# Design review: a minibinder for steroid Delta-isomerase

The target is steroid Delta-isomerase from Actinomycetes.

Target sequence: MPTHEEIEKIVRRYLSAAAMGTGEEIADLYSPEATVEDPVGTPAHVGRDQIVEFYQSVRGGEREIELLTLRIAANTAAFHFRVTTKIDDTTVVVEPIDVMTFDDDARIVSMKAIWSPSDLQTQG

Starting binder sequence: LSDLEILKASAKYDEEKKILYIDIIFRLNGKIYRAEVNLPLSKKDAEKYLNKMKKPRAKEWLIRFIIAIVAPKLDGKFFIGISVREENV

The predicted pose of the binder on its target:
Amino acid sequence: MPTHEEIEKIVRRYLSAAAMGTGEEIADLYSPEATVEDPVGTPAHVGRDQIVEFYQSVRGGEREIELLTLRIAANTAAFHFRVTTKIDDTTVVVEPIDVMTFDDDARIVSMKAIWSPSDLQTQG
Amino acid sequence: LSDLEILKASAKYDEEKKILYIDIIFRLNGKIYRAEVNLPLSKKDAEKYLNKMKKPRAKEWLIRFIIAIVAPKLDGKFFIGISVREENV
């Protein structure tokens, strides 16, 4: 069972890699057979190849990420964060809530991102 | 999605039904697919997407994001209002 400190470190590493890293750097935080459902209600990305492809495909623009709230219980983290993406003169802001479960090695086994198309905010 | 080619993408908002429609035709791994996005949104929320479709780089980013969401299953209908299928030529 990973500690709260270990889980928090992985969550912050995930957010850092999501802001400035590669799809491979993000996928390195996942277990080999992990799932990513983003947003909830769409097909899960299963395993490293699909997870790398997903995170690499959604990268673009200049991205800033801010952790707003983090809660950890047992092997589970739920966190609310703000992603600001700048693409030329367009700014997109989304504030998802992610839920992650972890294995005994503190690798992400399941990630579910909770957001809807109506949650999108924009300037420009 | 290193071999992804966006062939056509357009959007429109139906004010009576309050549905945003986004229609995408793309090639991936040698096959042609069509993704149809039908999102129940207010006009205010839909305009956020329509405005991105008018700016070439923001449009490409949005379309790649939609395709990435459905990439694990390119033949299906999903609860978020997205469906995708192979297009016969």

All structures and binding effects described here are predicted by computation, and none has been measured.

## Helix 1 and the N-terminus

The first mutant, S2T+D45A, ranks lower than the starting design. Originally, binder Ser2 only grazes target Glu53, while Asp45 in binder helix 1 rests against target Ser118. Alanine may give up that contact, but the mutant has no reliable modelled pose, and neither substitution can be blamed alone.

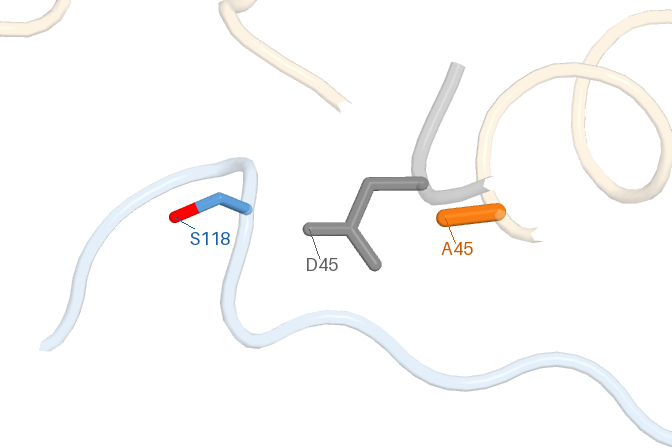
D45A beside target Ser118, with the old side chain in gray, the new one in orange and the target in blue. Here and below, any dashes link polar atoms that lie close in one sampled model; the text follows the consensus of the predictions, so the two can differ.

## Helix 2 and the surrounding strands and loops

R57M+I69H is computed to be strongly unfavorable relative to the start. In binder helix 2, Arg57 forms a salt bridge with target Asp88, and Ile69 lies against target Pro39 and Thr42. Methionine cannot keep the charge pair, a plausible cost, though no trustworthy pose shows what either new residue does.

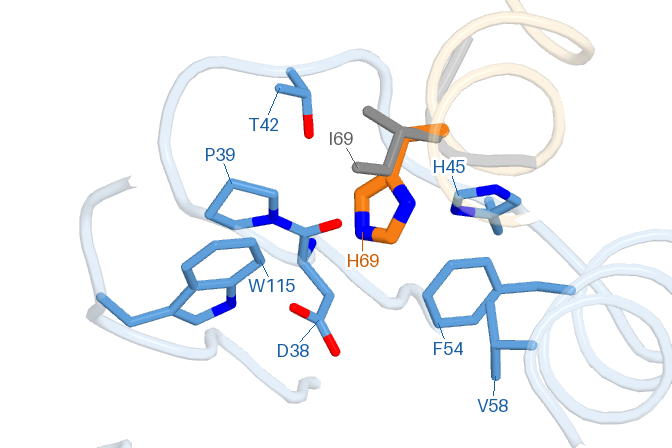
I69H overlaid on the earlier pose, near target Asp38, Pro39 and Thr42.

I69M+I80R also ranks far below the start. Both binder isoleucines touch target Thr42, so exchanging them for longer, more flexible side chains, one of them charged, may disturb the packing along this loop. The mutant cannot be placed confidently.

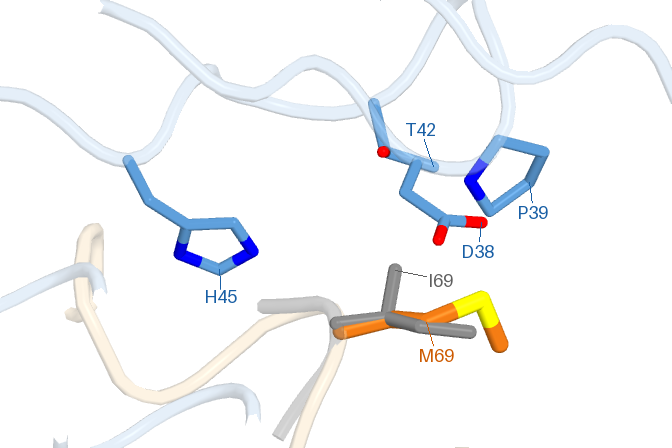
I69M with target Asp38, Pro39, Thr42 and His45.

For R57L+F78I, the predicted effect is strongly negative. Leucine removes the charge that pairs with target Asp88, and isoleucine removes the ring that binder strand 4 sets against target Pro43. Aromatic rings pack well on proline, so either loss could matter, but the complex is too uncertain to tell.

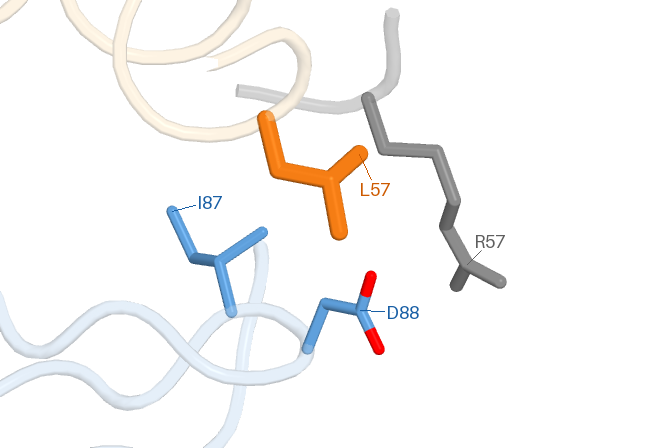
R57L next to target Ile87 and Asp88.

L41Q+F78L is expected to be a much weaker binder than the start. Leu41, in a binder loop, covers target Pro117 and Ser118. Glutamine makes that spot polar while binder position 78 again loses its ring, and no dependable pose results.

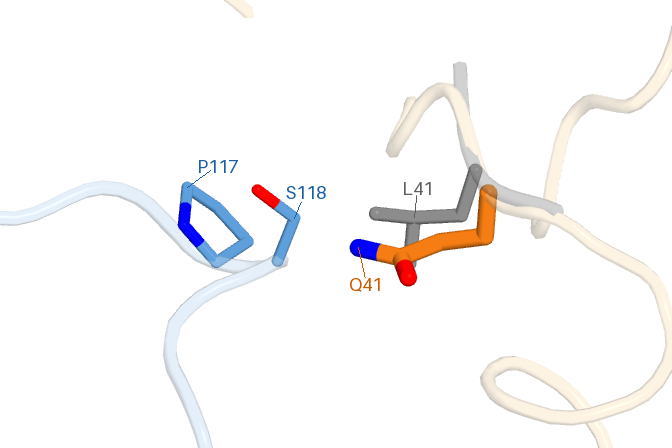
L41Q superimposed on the earlier pose, beside target Pro117 and Ser118.

F65Q ranks far lower than the starting design. Phe65 in binder helix 2 contacts the hydrophobic side chains of target Val58 and Trp115. The mutant's placement is unresolved, which suggests that this version of the binder depends on that packing.

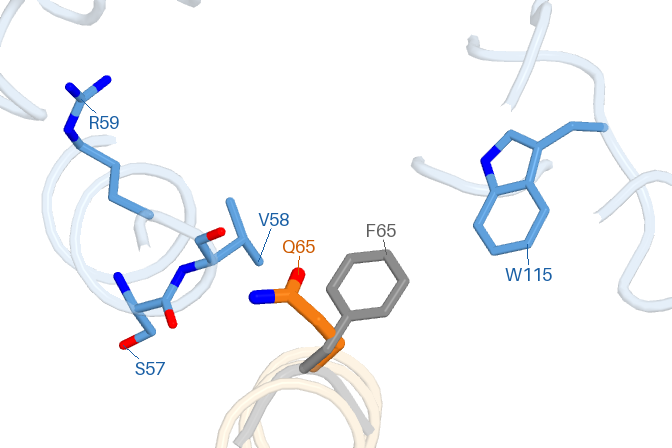
F65Q overlaid on the earlier pose, with target Ser57, Val58, Arg59 and Trp115.

I69R+F79G is computed to be favorable and becomes the best design so far. Binder Arg69 keeps isoleucine's contacts with target Pro39 and Thr42, reaches target Phe54, and engages target Asp38 through a salt bridge and a hydrogen bond to its backbone. In a binder loop, Phe79 only brushes target Gly41, whereas Gly79 makes a backbone-to-backbone hydrogen bond with it. Either substitution could supply the gain. Among the shifts elsewhere, binder Val70 meets target Pro43, and binder Phe65 leaves target Val58.

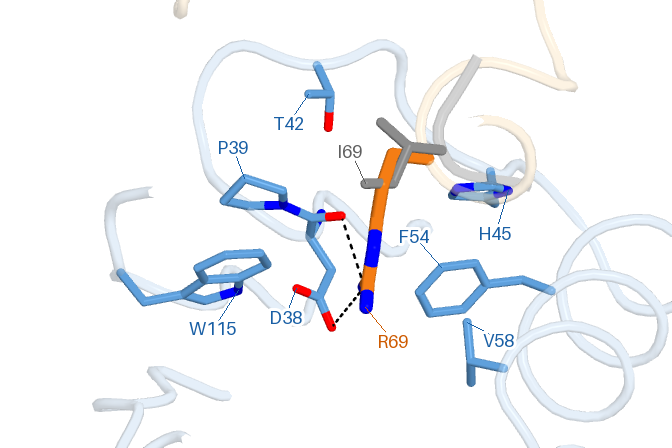
I69R among target Asp38, Pro39, Thr42 and Phe54.

A68G ranks below this new best design. Binder position 68, in helix 2, keeps its backbone hydrogen bond to target His45 but loses the methyl group that touches target Phe54. The lost packing and glycine's poor helix propensity are both plausible causes.

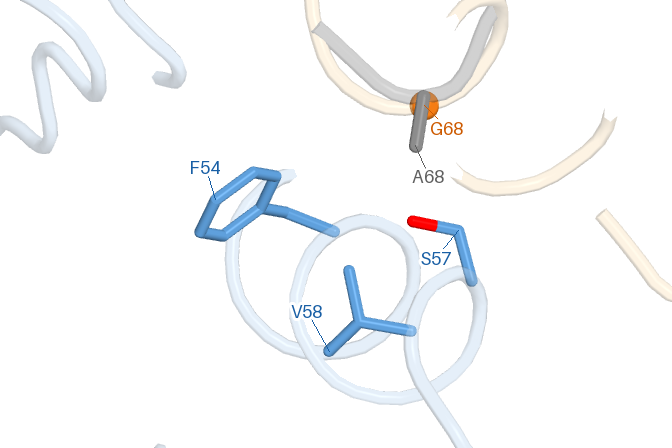
A68G facing target Phe54, Ser57 and Val58.

The predicted effect of R69F is strongly negative. Phenylalanine offers bulk but cannot reproduce arginine's salt bridge or hydrogen bond with target Asp38, and the mutant has no convincing pose.

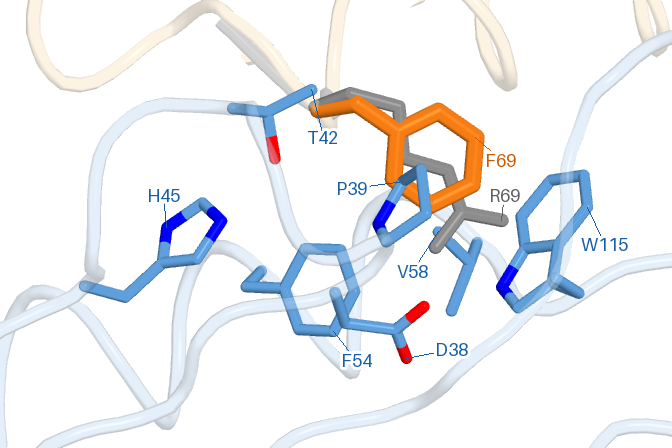
R69F near target Asp38, Phe54 and Trp115.

R69G is likewise expected to bind much more weakly than the best design so far. Removing the side chain forfeits both the bonds to target Asp38 and the surrounding packing, and the pose becomes uncertain. These two single substitutions suggest that Arg69 matters in its own right.

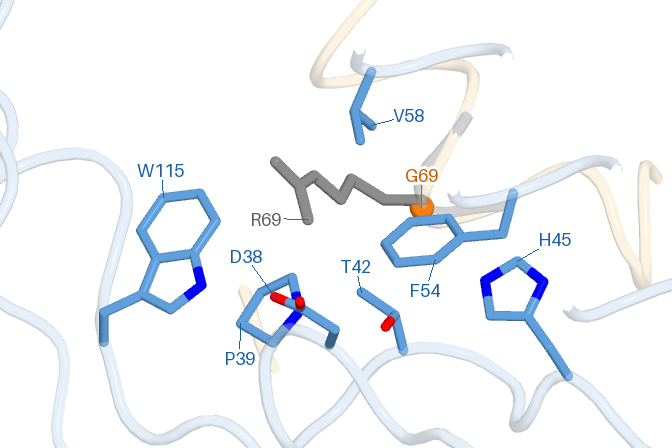
R69G with target Asp38, Pro39, Thr42 and Phe54.

V70Y is computed to be highly unfavorable. Val70 in binder helix 2 sits against target Pro43. Tyrosine may be too large for the space, although there is no reliable structure to confirm a clash.

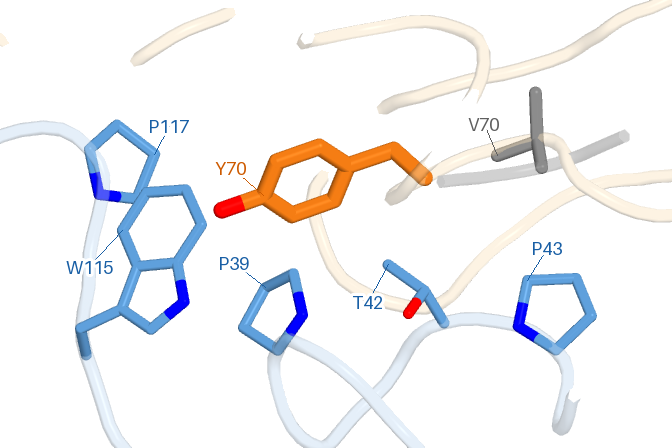
V70Y placed on the earlier pose, near target Pro39, Thr42 and Pro43.

## Across the two helices

D45Y ranks lower than the best design so far. Aspartate and tyrosine at this binder helix 1 position both only skim target Ser118. Elsewhere, binder Leu1 loses a backbone hydrogen bond to target Ser57, and binder Phe65 gains contact with target Leu120. The local contacts do not explain the decline.

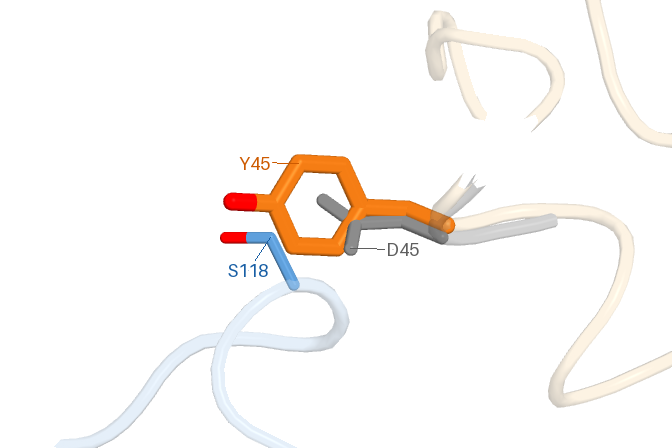
D45Y beside target Ser118.

W61I+R69H has a large negative predicted effect. Trp61 in binder helix 2 spans target Thr85, Ile87 and Val92, a patch that isoleucine is probably too small to cover. Histidine is shorter than arginine and mostly neutral, making it a less likely partner for target Asp38. The pose is unreliable, and the two costs cannot be separated.

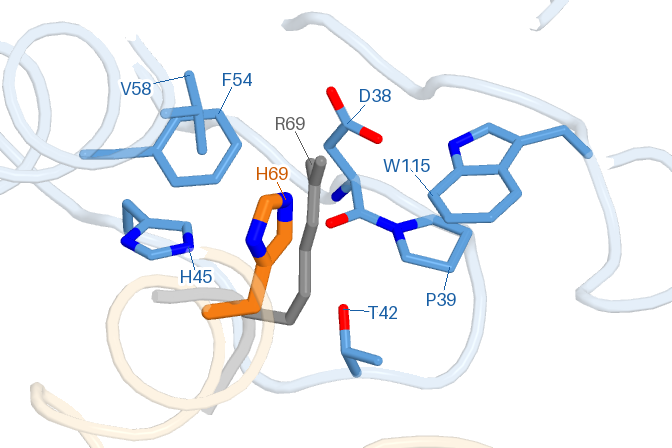
R69H superimposed on the earlier pose, with target Asp38, Pro39 and Phe54.

K48A+V70G ranks far lower as well. It strips away the binder side chains that touch target Leu120 and Pro43, respectively, and puts a glycine into helix 2. Lost packing or a looser helix could explain why no clear pose emerges.

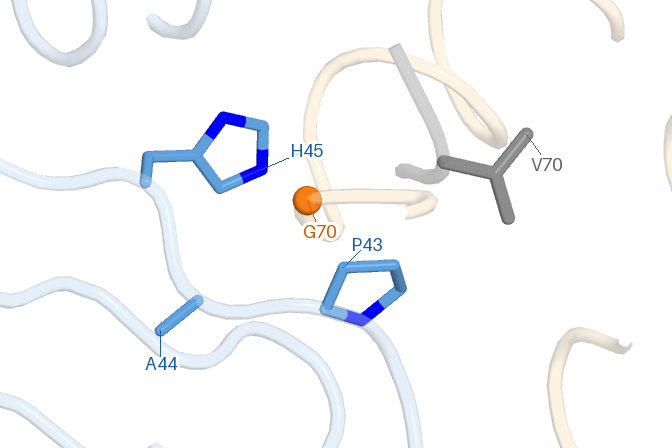
V70G overlaid on the earlier pose, beside target Pro43, Ala44 and His45.

F65Q, made on the design carrying I69R+F79G, is computed to be strongly favorable and is carried forward. Binder Phe65 here packs only against target Trp115. Gln65 instead contacts target Val58 and hydrogen-bonds to its backbone, while binder Arg69 takes over the contact with Trp115. The gain comes despite binder Ala68, Arg69 and Val70 losing their packing with target Phe54, Thr42 and Pro43, respectively.

The same substitution ranks far lower in the starting design, so its effect depends on I69R+F79G. A reasonable inference is that Arg69, one helical turn away, anchors the helix and covers target Trp115, freeing position 65 for a polar role.

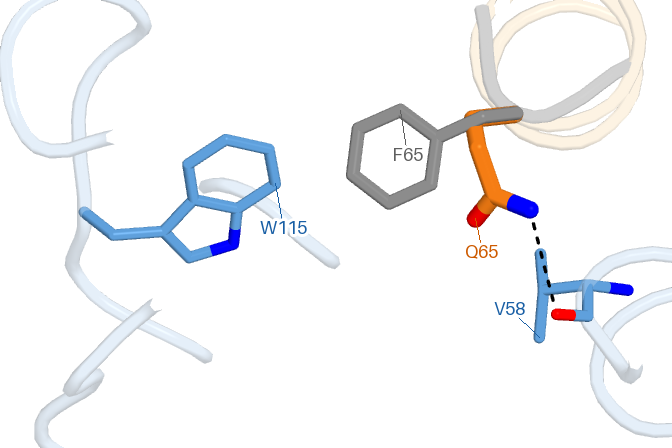
F65Q with target Val58 and Trp115.

K52L is expected to be a stronger binder and becomes the best design so far. Lys52 in binder helix 1 touches target Val92 and hydrogen-bonds to target Thr122, whereas leucine simply packs against Thr122. Binder Lys55 also gains a hydrogen bond to the backbone of target Gly124, and binder Arg69 loses contact with target Pro39. The benefit may come from the new bond, or from leucine being easier to bury than a charge.

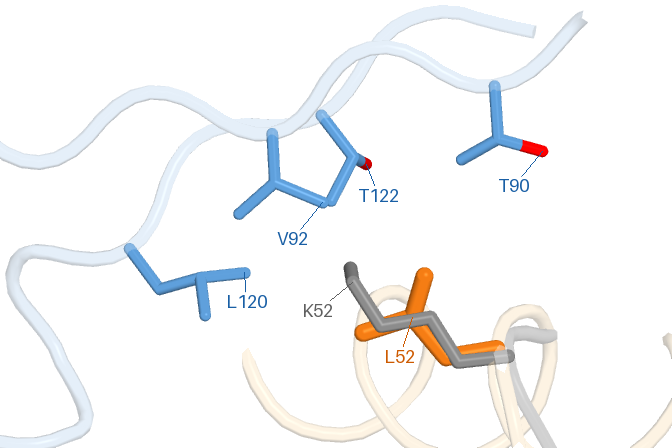
K52L among target Thr90, Val92, Leu120 and Thr122.

Y49I is predicted to be roughly neutral and is not kept. Tyr49 in binder helix 1 lies against target Pro117 and Leu120 and hydrogen-bonds to the Pro117 backbone. Isoleucine makes no persistent contact, though binder Leu52 now reaches target Val92. The tyrosine may contribute less than its contacts suggest, or the new packing may compensate.

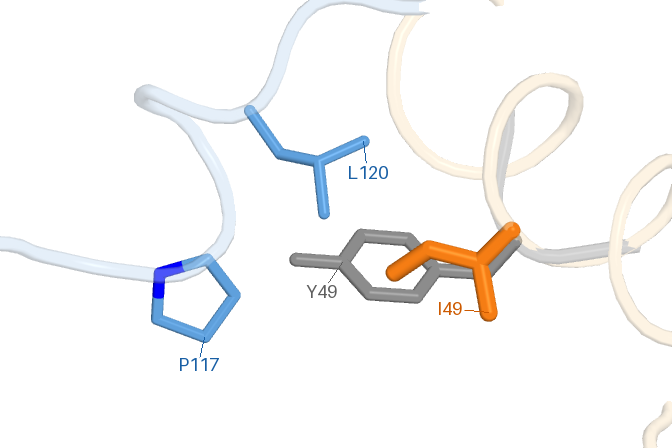
Y49I next to target Pro117 and Leu120.

## Helix 2 and its flanking segments

K55H+A68N ranks lower than the best design so far. Lys55, in the binder loop before helix 2, forms a salt bridge with target Asp89 and hydrogen bonds with target Thr90 and Gly124. Histidine retains only a glancing contact with Thr90. Binder Asn68 gains a hydrogen bond to the backbone of target Ser57, where alanine hardly touches, but this apparently fails to offset the loss of lysine's interactions.

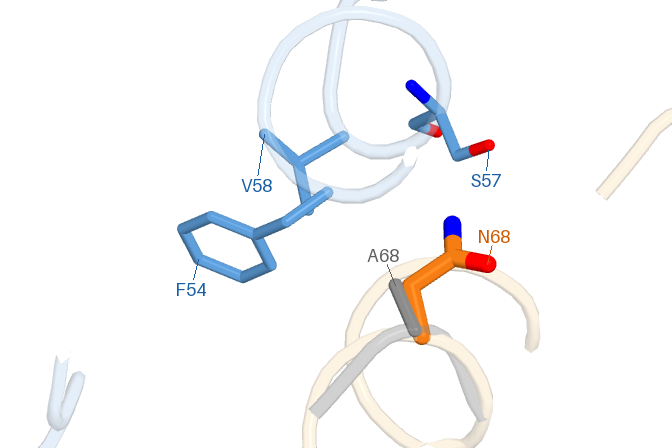
A68N facing target Phe54, Ser57 and Val58.

R69E+F78E is computed to be unfavorable. Binder Glu69 packs against target Pro39 and Trp115 but loses the bonds to target Asp38, whose charge it now shares. Binder Glu78 scarcely reaches target Pro43. The decline is milder than those of R69F and R69G on an earlier background, so charge alone does not explain the results at position 69.

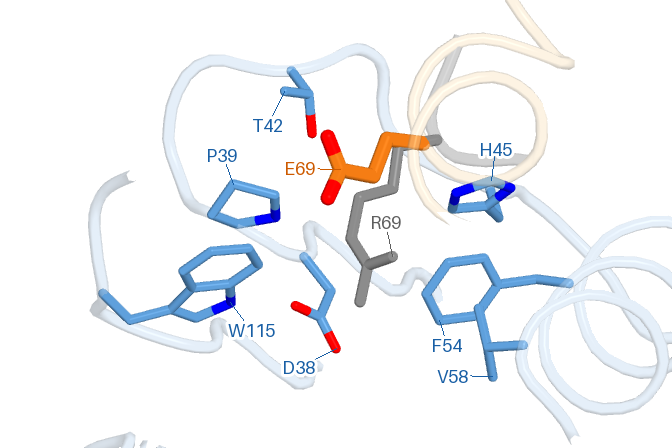
R69E near target Asp38, Pro39 and Trp115.

## The whole interface

The best design overall carries K52L+F65Q+I69R+F79G. It ranks far higher than the start, and its interface is predicted with confidence.

Final binder sequence: LSDLEILKASAKYDEEKKILYIDIIFRLNGKIYRAEVNLPLSKKDAEKYLNLMKKPRAKEWLIRQIIARVAPKLDGKFGIGISVREENV

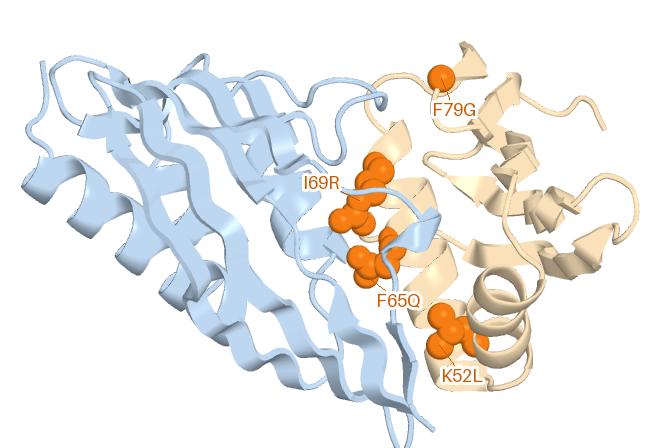
The final complex, with the target in pale blue, the binder in pale orange and the side chains that differ from the start as orange spheres.

The predictions favor an interface centered on binder helix 2. Position 69 is best served by arginine, which pairs with target Asp38 while packing against target Phe54 and Trp115. Glutamine at 65, bonded to the backbone of target Val58, is favored only once Arg69 and Gly79 are present. In helix 1, leucine is preferred to lysine at 52, against target Thr122, while position 49 tolerates isoleucine.

Paired substitutions give less direct support for keeping binder Lys55 and Arg57 opposite target Asp89 and Asp88, a broad aromatic at 61 over target Ile87 and Val92, and an aromatic at 78 against target Pro43.

The predictions disfavor glycine at binder positions 68 and 69, tyrosine at 45 or 70, and every tested replacement of Arg69. They also favor judging positions 65 and 69 together, since a polar residue that ranks poorly in one setting can rank well once its neighbors change.